# Fitting a minibinder to bacterial ACR

This site on the bacterial protein ACR sets oily side chains beside charged groups and loop backbone. A binder must cover nonpolar surface without stranding polar groups away from water. Every structure and outcome here is computed, not measured.

Target sequence: MLPKNSAVSRCINLSGERVIAERVRTARSFFSRLKGLLGTDSLPKGEGLLIAPCQSIHMFGMRYAIDVIFFDKELAVIGLVQAIPPGKTSKLYGKAIGCVELPEGTIAEVGIALGDRLQFQALS

Starting 81-residue minibinder: GPYRFEFKEIGGSIYLFVYPLNGELLSKLRLKKSATKKDLERVKEIVRKFKRGEEISEEELEFFDEHMEEVYRDPRYSVHR

In silico complex, binder last:
């Protein structure tokens, strides 16, 4: 169901057949998850990072704010975090199996809501 | 980076403890019993590469995950970005 480490996928909101992000990189390995987006100056529009397993995030060492969506084992959205700034942490989403990190403003632009269903489509 | 790493031998097993710079334990991993001395040295080198900010290949990422098992993960800070 979820993409393998380093795989790139398109993330879709099935509830409205809307594209959330065209190129989502995948962090599944221990060190990929530990690294995340560290060392970057931005997350370009249309891109994202899927992190699994993940039940919360922290923004220590980050240089910019992002949006984050948390999802459960059925790929239903159970957490929405808009514009979390550097140095902050999210709350714990105990049922989350992963999250997608997205450019600031994506949640509002796409119209992502709690209970929406996600799909990750492998590219090529 | 924002992490501190410590290898410790406890009760005949080798563990890697992972901390944020100023915080509580994020993760504890145990070297699998099947790992050789050479495997351990390679695991340690991968940790050093991460600490230095060097690129870690997919093969190295897989090697680490194949020989280390995460036995504790703080659910409140399970990933740093």
């Amino acid at each position: 169901m979820l993409p393998k480490n380093s795989a790139v996928s398109r993330c879709i909101n099935l509830s409205g057949e809307r594209v959330i992000a065209e190129r989502v990189r995948t962090a599944r390995s221990f060190f990929s998850r530990l690294k995340g987006l560290l060392g970057t100056d931005s997350l370009p529009k249309g891109e994202g990072l899927l992190i699994a397993p993940c039940q919360s995030i922290h923004m220590f060492g980050m240089r910019y704010a992002i949006d984050v969506i948390f999802f459960d084992k059925e790929l239903a959205v159970i957490g929405l975090v808009q514009a979390i700034p550097p140095g902050k942490t999210s709350k714990l989403y105990g049922k989350a199996i992963g999250c997608v990190e997205l450019p600031e403003g994506t949640i509002a632009e796409v119209g992502i809501a709690l209970g929406d269903r996600l799909q990750f489509q492998a590219l090529s | 980076g924002p992490y501190r790493f410590e290898f410790k031998e406890i009760g005949g097993s080798i563990y890697l403890f992972v901390y944020p710079l100023n915080g509580e334990l994020l993760s504890k991993l145990r070297l699998k019993k099947s790992a050789t001395k050479k495997d351990l040295e390679r695991v340690k080198e991968i940790v050093r590469k991460f600490k230095r900010g060097e690129e870690i290949s997919e093969e190295e990422l897989e090697f680490f995950d194949e020989h280390m098992e995460e036995v504790y993960r703080d659910p409140r800070y399970s990933v740093h970005r």

Each round mutates the current lead, initially this design, and is compared with it. Residues belong to the binder unless labelled as the target's.

## Round 1

Leu29 rests on target Phe30, and Phe64 on target Phe30 and Phe31. What follows from valine in place of Leu29 and methionine in place of Phe64?

Prediction: The pair is computed to be unfavorable and is dropped. Val29 reaches both rings but Met64 only target Phe31, which loses Phe5, Ile46 and Val47 while gaining Leu16. The rearranged pocket probably fits less well.

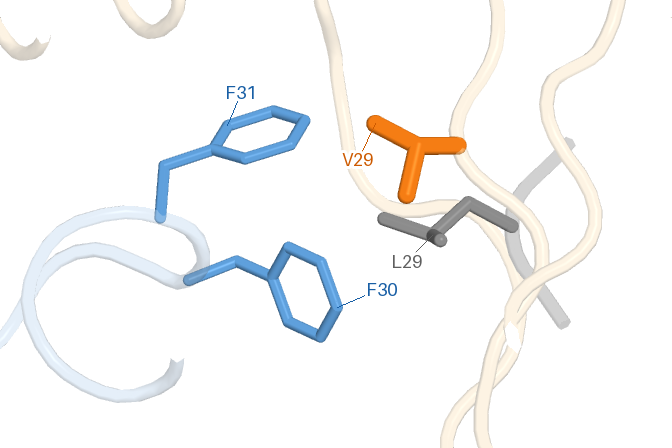
Valine (new, orange) in place of Leu29 (old, gray), with target Phe30 and Phe31 (blue). In every panel, a dashed line is a polar contact in that particular model; the description keeps to bonds found in a majority of the models.

## Round 2

Leu61, in the second helix, only grazes target Asn5, Ser29, Phe31 and Ser32. How does serine in place of Leu61 fare?

Prediction: It is predicted to impair binding, so the lead stands. Ser61 hydrogen-bonds to target Ser29, which may not repay the loss of nonpolar bulk.

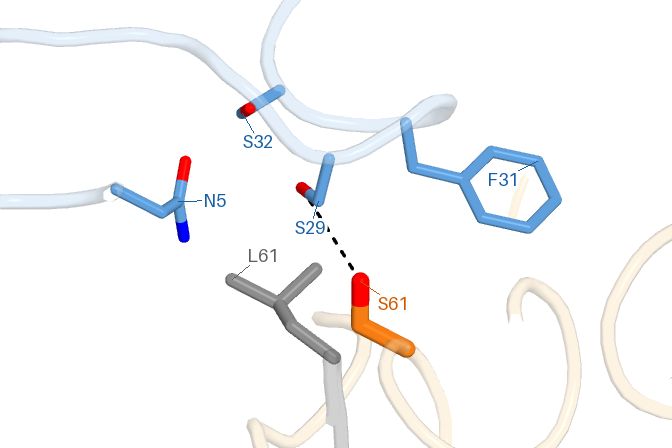
Serine in place of Leu61, with target Asn5, Ser29, Phe31 and Ser32.

## Round 3

Phe50, in the first helix, covers target Phe31, Leu34 and Lys35, while Leu61 skirts the site. What about aspartate in place of Phe50 and arginine in place of Leu61?

Prediction: The pair is predicted to be strongly deleterious and is discarded. Asp50 retains only target Phe31. Arg61 meets target Phe31 and Ser32 but nears the positive target Lys35. Lost packing and repulsion may both contribute.

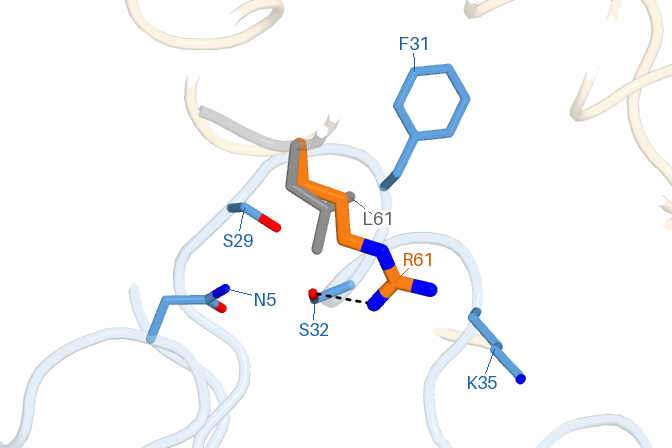
Arginine in place of Leu61, with target Phe31, Ser32 and Lys35.

## Round 4

Phe5, on the first strand, contacts target Phe31 and Leu34, and Glu58 hydrogen-bonds to target Ser6. What do asparagine in place of Phe5 and alanine in place of Glu58 do?

Prediction: They are predicted to diminish binding and are not kept. Neither makes steady target contact, and Val18 leaves target Leu34, suggesting a thinner hydrophobic cover.

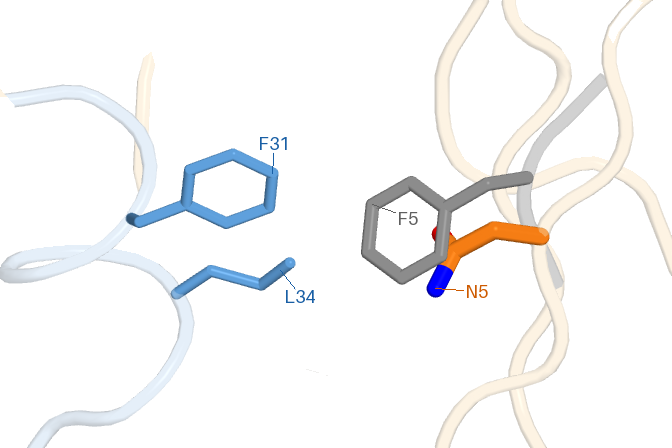
Asparagine in place of Phe5, with target Phe31 and Leu34.

## Round 5

Phe64 spans target Phe30 and Phe31, and the Pro75 backbone hydrogen-bonds to target Ser56. What comes of tryptophan in place of Phe64 and histidine in place of Pro75?

Prediction: Computed to be highly unfavorable, the pair is dropped. Trp64 touches both rings, but the pose shifts and His75 lacks the hydrogen bond. Crowding by tryptophan or the altered loop could be responsible.

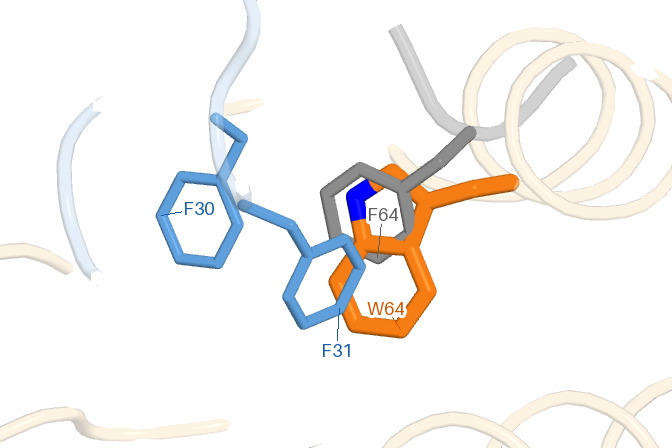
Tryptophan in place of Phe64, with target Phe30 and Phe31.

## Round 6

Phe64 lies against those same rings, while His80 brushes target Arg33 through Gly36 and His58. How do methionine in place of Phe64 and glutamine in place of His80 perform?

Prediction: They are predicted to impair binding, leaving the lead unchanged. The binder shifts, Gln80 makes only glancing contact, and Met64 again misses target Phe30. That recurrence casts suspicion on methionine.

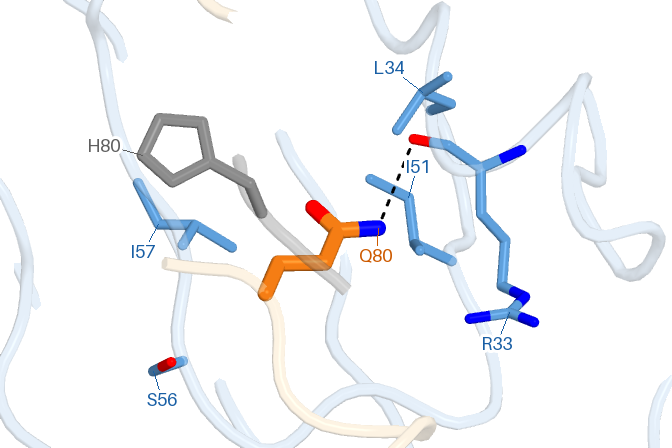
Glutamine in place of His80, with the old binder overlaid on the new pose near target Arg33, Leu34 and Ile51.

## Round 7

Next to ring-contacting Phe64, Asp65 touches target Ser29 and hydrogen-bonds to the target's Phe30 backbone. What happens with tyrosine in place of Phe64 and leucine in place of Asp65?

Prediction: The pair is predicted to diminish binding sharply and is discarded. No reliable pose emerges, so contacts cannot explain why. A buried hydroxyl or leucine's inability to replace that hydrogen bond might matter.

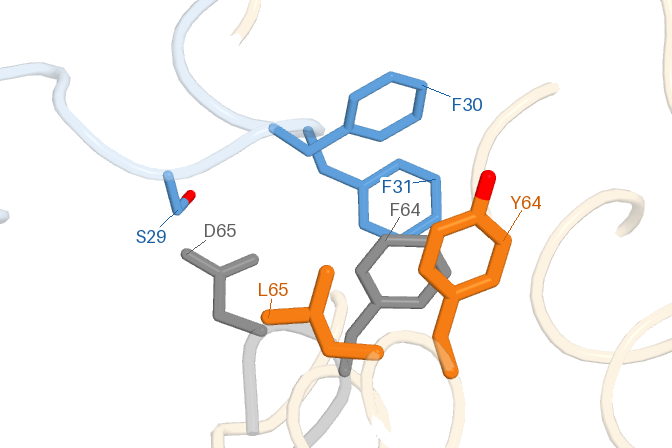
Tyrosine in place of Phe64 and leucine in place of Asp65, with target Ser29, Phe30 and Phe31.

## Round 8

Leu29 meets target Phe30 from the third strand, and Ser78 hydrogen-bonds to the target's Gln55 backbone. What about tryptophan in place of Leu29 and histidine in place of Ser78?

Prediction: This is predicted to be strongly deleterious, and the lead stays. Trp29 keeps its partner, but His78 loses the hydrogen bond and Glu70 parts from target Phe30 and Arg33. Either newcomer may be too bulky.

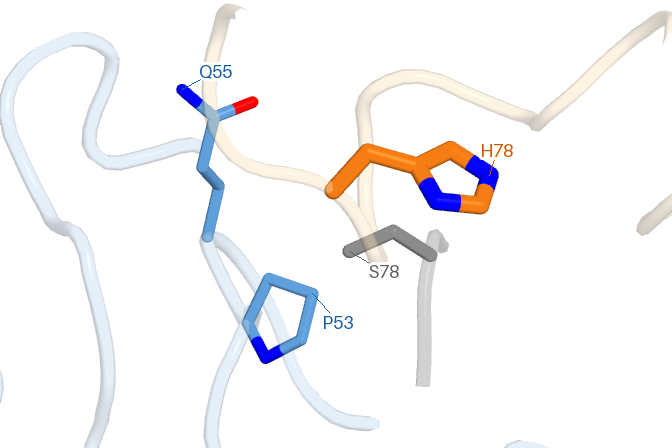
Histidine in place of Ser78, with the old binder overlaid on the new pose near target Pro53 and Gln55.

## Round 9

From the second helix, Glu58 reaches target Ser6, and Phe64 target Phe30 and Phe31. What follows from alanine in place of Glu58 and isoleucine in place of Phe64?

Prediction: The combination is computed to be unfavorable and is set aside. Ala58 has no steady contact, and Ile64 reaches only target Phe31. Spanning both rings seems to take an aromatic side chain here.

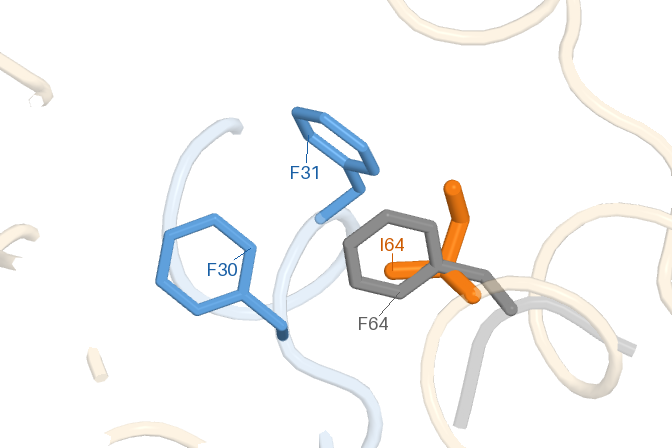
Isoleucine in place of Phe64, with target Phe30 and Phe31.

## Round 10

Glu58 hydrogen-bonds to target Ser6. What does serine in place of Glu58 do?

Prediction: It is predicted to be neutral and is not adopted. Ser58 scarcely reaches target Ser6, while His80 gains a hydrogen bond to the target's His58 backbone. The original bond appears dispensable.

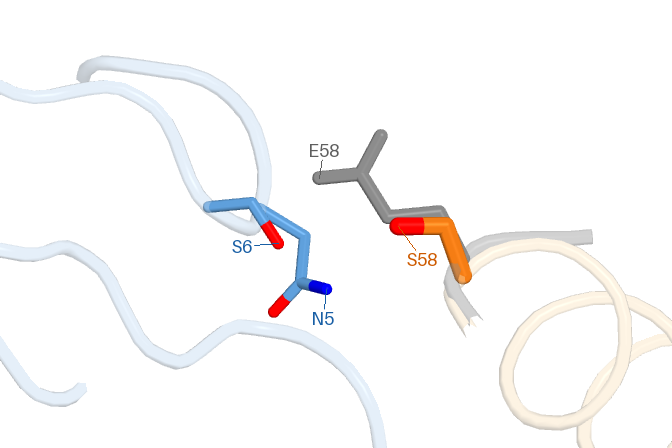
Serine in place of Glu58, with target Asn5 and Ser6.

## Round 11

Val18, on the second strand, contacts target Phe30 and Leu34, and Phe50 covers target Phe31, Leu34 and Lys35. How do isoleucine in place of Val18 and aspartate in place of Phe50 fare?

Prediction: They are predicted to impair binding and are dropped. The pose shifts and both positions lose target Leu34, probably leaving it less buried.

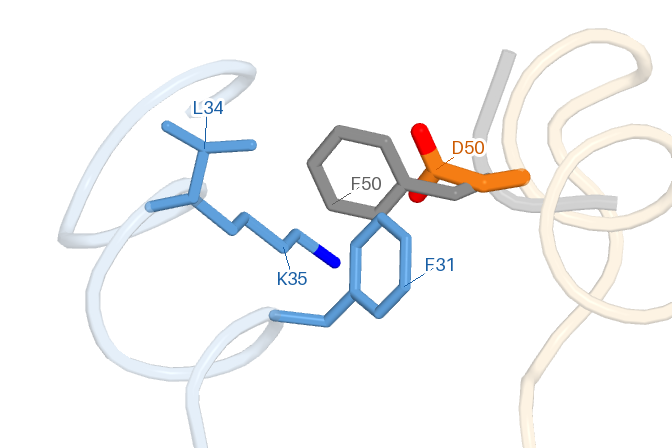
Aspartate in place of Phe50, with target Phe31, Leu34 and Lys35.

## Round 12

Pro2 touches target Leu38. Terminal Arg81 lies against target Ile57, Met59 and Met62 and salt-bridges target Glu101. What comes of valine in place of Pro2 and glutamine in place of Arg81?

Prediction: The pair is predicted to boost binding and gives the new lead. Val2 keeps target Leu38, Gln81 retains only target Met62, and Ser78 gains target Cys54. These contacts do not readily explain the gain, though burying arginine may have been costly.

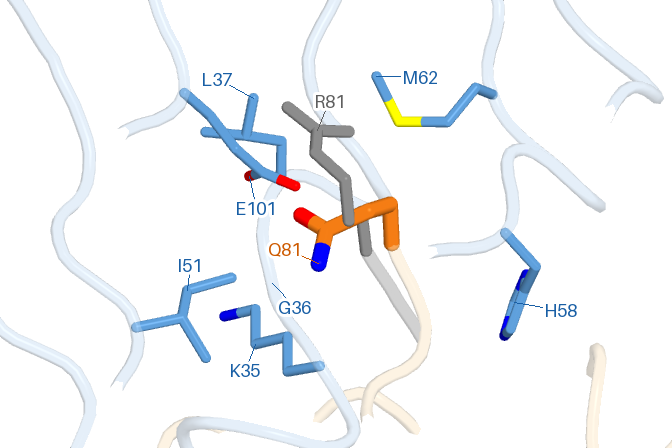
Glutamine in place of Arg81, with target His58, Met62 and Glu101.

## Round 13

Pro20, on the second strand, has no lasting target contact. What does leucine in place of Pro20 do?

Prediction: It is predicted to be beneficial and joins the current lead. Leu20 settles against target His58 and Phe60, probably because its longer nonpolar side chain reaches rings that proline cannot.

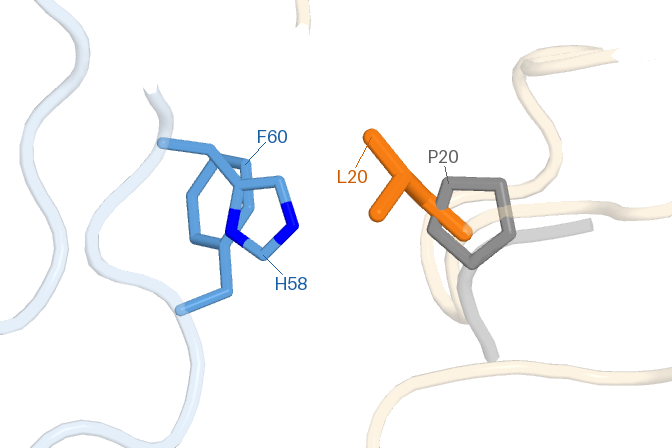
Leucine in place of Pro20, with target His58 and Phe60.

## Round 14

Phe50 covers target Phe31, Leu34 and Lys35, and His80 now grazes only target Arg33. What about tryptophan in place of Phe50 and aspartate in place of His80?

Prediction: The pair is computed to be unfavorable and is not kept. Trp50 preserves those partners and Asp80 has no steady one, so the contacts leave the cause unclear.

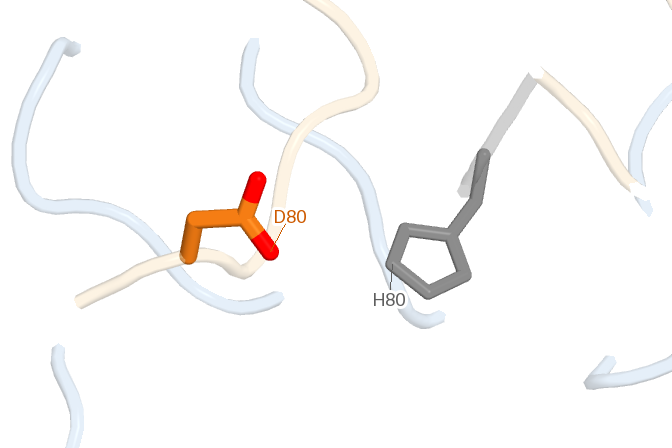
Aspartate in place of His80, with the old binder overlaid on the new pose and no target residue near enough to draw.

## Round 15

Lys51, in the first helix, lacks steady target contact, and His80 brushes target Arg33. What happens with glutamate in place of Lys51 and arginine in place of His80?

Prediction: The effect is predicted to be neutral, so the lead remains. Glu51 stays off the target, Arg80 nears the like-charged target Arg33, and Val18 and Leu20 lose contacts. Why this costs so little is unclear.

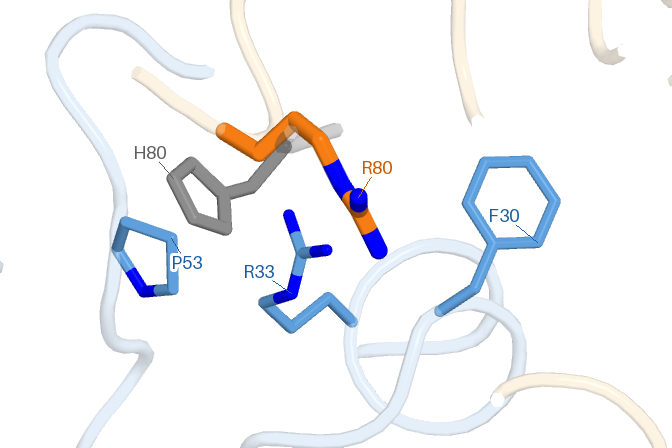
Arginine in place of His80, with target Phe30, Arg33 and Pro53.

## Round 16

Leu26, on the third strand, skims target Leu34, while loop residue Asp74 has no steady target partner. How do valine in place of Leu26 and asparagine in place of Asp74 perform?

Prediction: Together they are predicted to improve binding, and both carry forward. Their unchanged contacts offer no explanation. Valine's preference for strands or the removal of a charge might help.

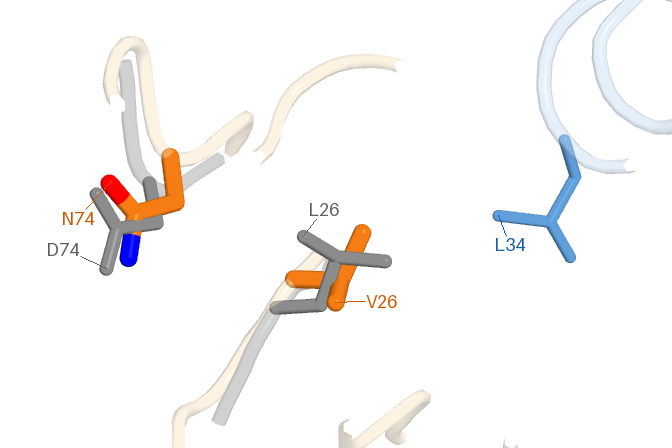
Valine in place of Leu26 and asparagine in place of Asp74, with target Leu34.

## Round 17

Phe50 still spans target Phe31, Leu34 and Lys35. What follows from leucine in place of Phe50?

Prediction: The mutation is predicted to be deleterious and is dropped. Leu50 reaches only target Phe31, suggesting that hydrophobicity without the ring's breadth is insufficient.

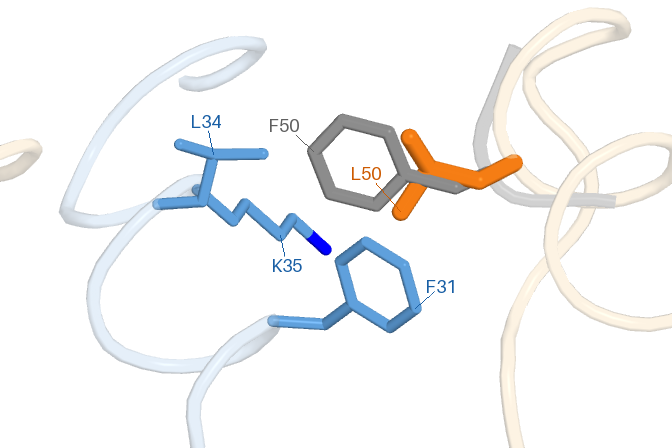
Leucine in place of Phe50, with target Phe31, Leu34 and Lys35.

## Round 18

Phe50 has those same partners, and His80 now rests on target Leu34, Leu38 and His58. What do valine in place of Phe50 and tyrosine in place of His80 do?

Prediction: They are predicted to diminish binding, and the lead stands. Val50 keeps only target Phe31. Tyr80 contacts target Phe30, Arg33 and Leu34 and pairs its backbone with that of target Arg33, apparently without making up for the lost packing.

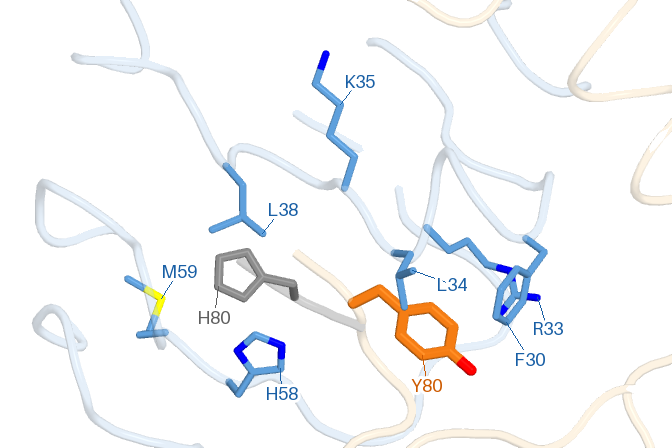
Tyrosine in place of His80, with target Phe30, Arg33, Leu34, Leu38 and His58.

## What the target wants

The best design carries the mutations of rounds 12, 13 and 16, together predicted to improve binding greatly over the start, with a confidently modelled interface.

Its sequence: GVYRFEFKEIGGSIYLFVYLLNGELVSKLRLKKSATKKDLERVKEIVRKFKRGEEISEEELEFFDEHMEEVYRNPRYSVHQ

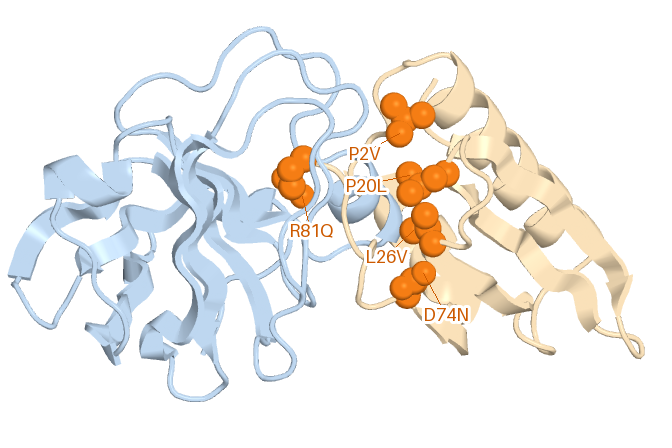
The final complex, with the target pale blue, the binder pale orange and side chains that differ from the start as orange spheres.

The predictions favor a close-fitting nonpolar pocket around the target's helical Phe30, Phe31 and Leu34. It uses phenylalanine at binder positions 5, 50 and 64, backed by aliphatic Val18, Leu29 and Leu61. Of those phenylalanines, only Phe50 is tested alone. Leucine at position 20 extends the cover to target His58 and Phe60.

Around the pocket, the favored design keeps Asp65 hydrogen-bonded to the target's Phe30 backbone, Glu70 paired with target Arg33, and its tail backbone bonded to target Ser56 and His58. Position 58 of the binder tolerates serine. Val2 with Gln81, and Val26 with Asn74, are favored only as tested, in pairs.

The predictions argue against smaller or charged residues at binder position 50 and polar ones at 61. Less directly, because they come with other mutations, replacements of Phe64 or Asp65 and tryptophans in the pocket are also disfavored.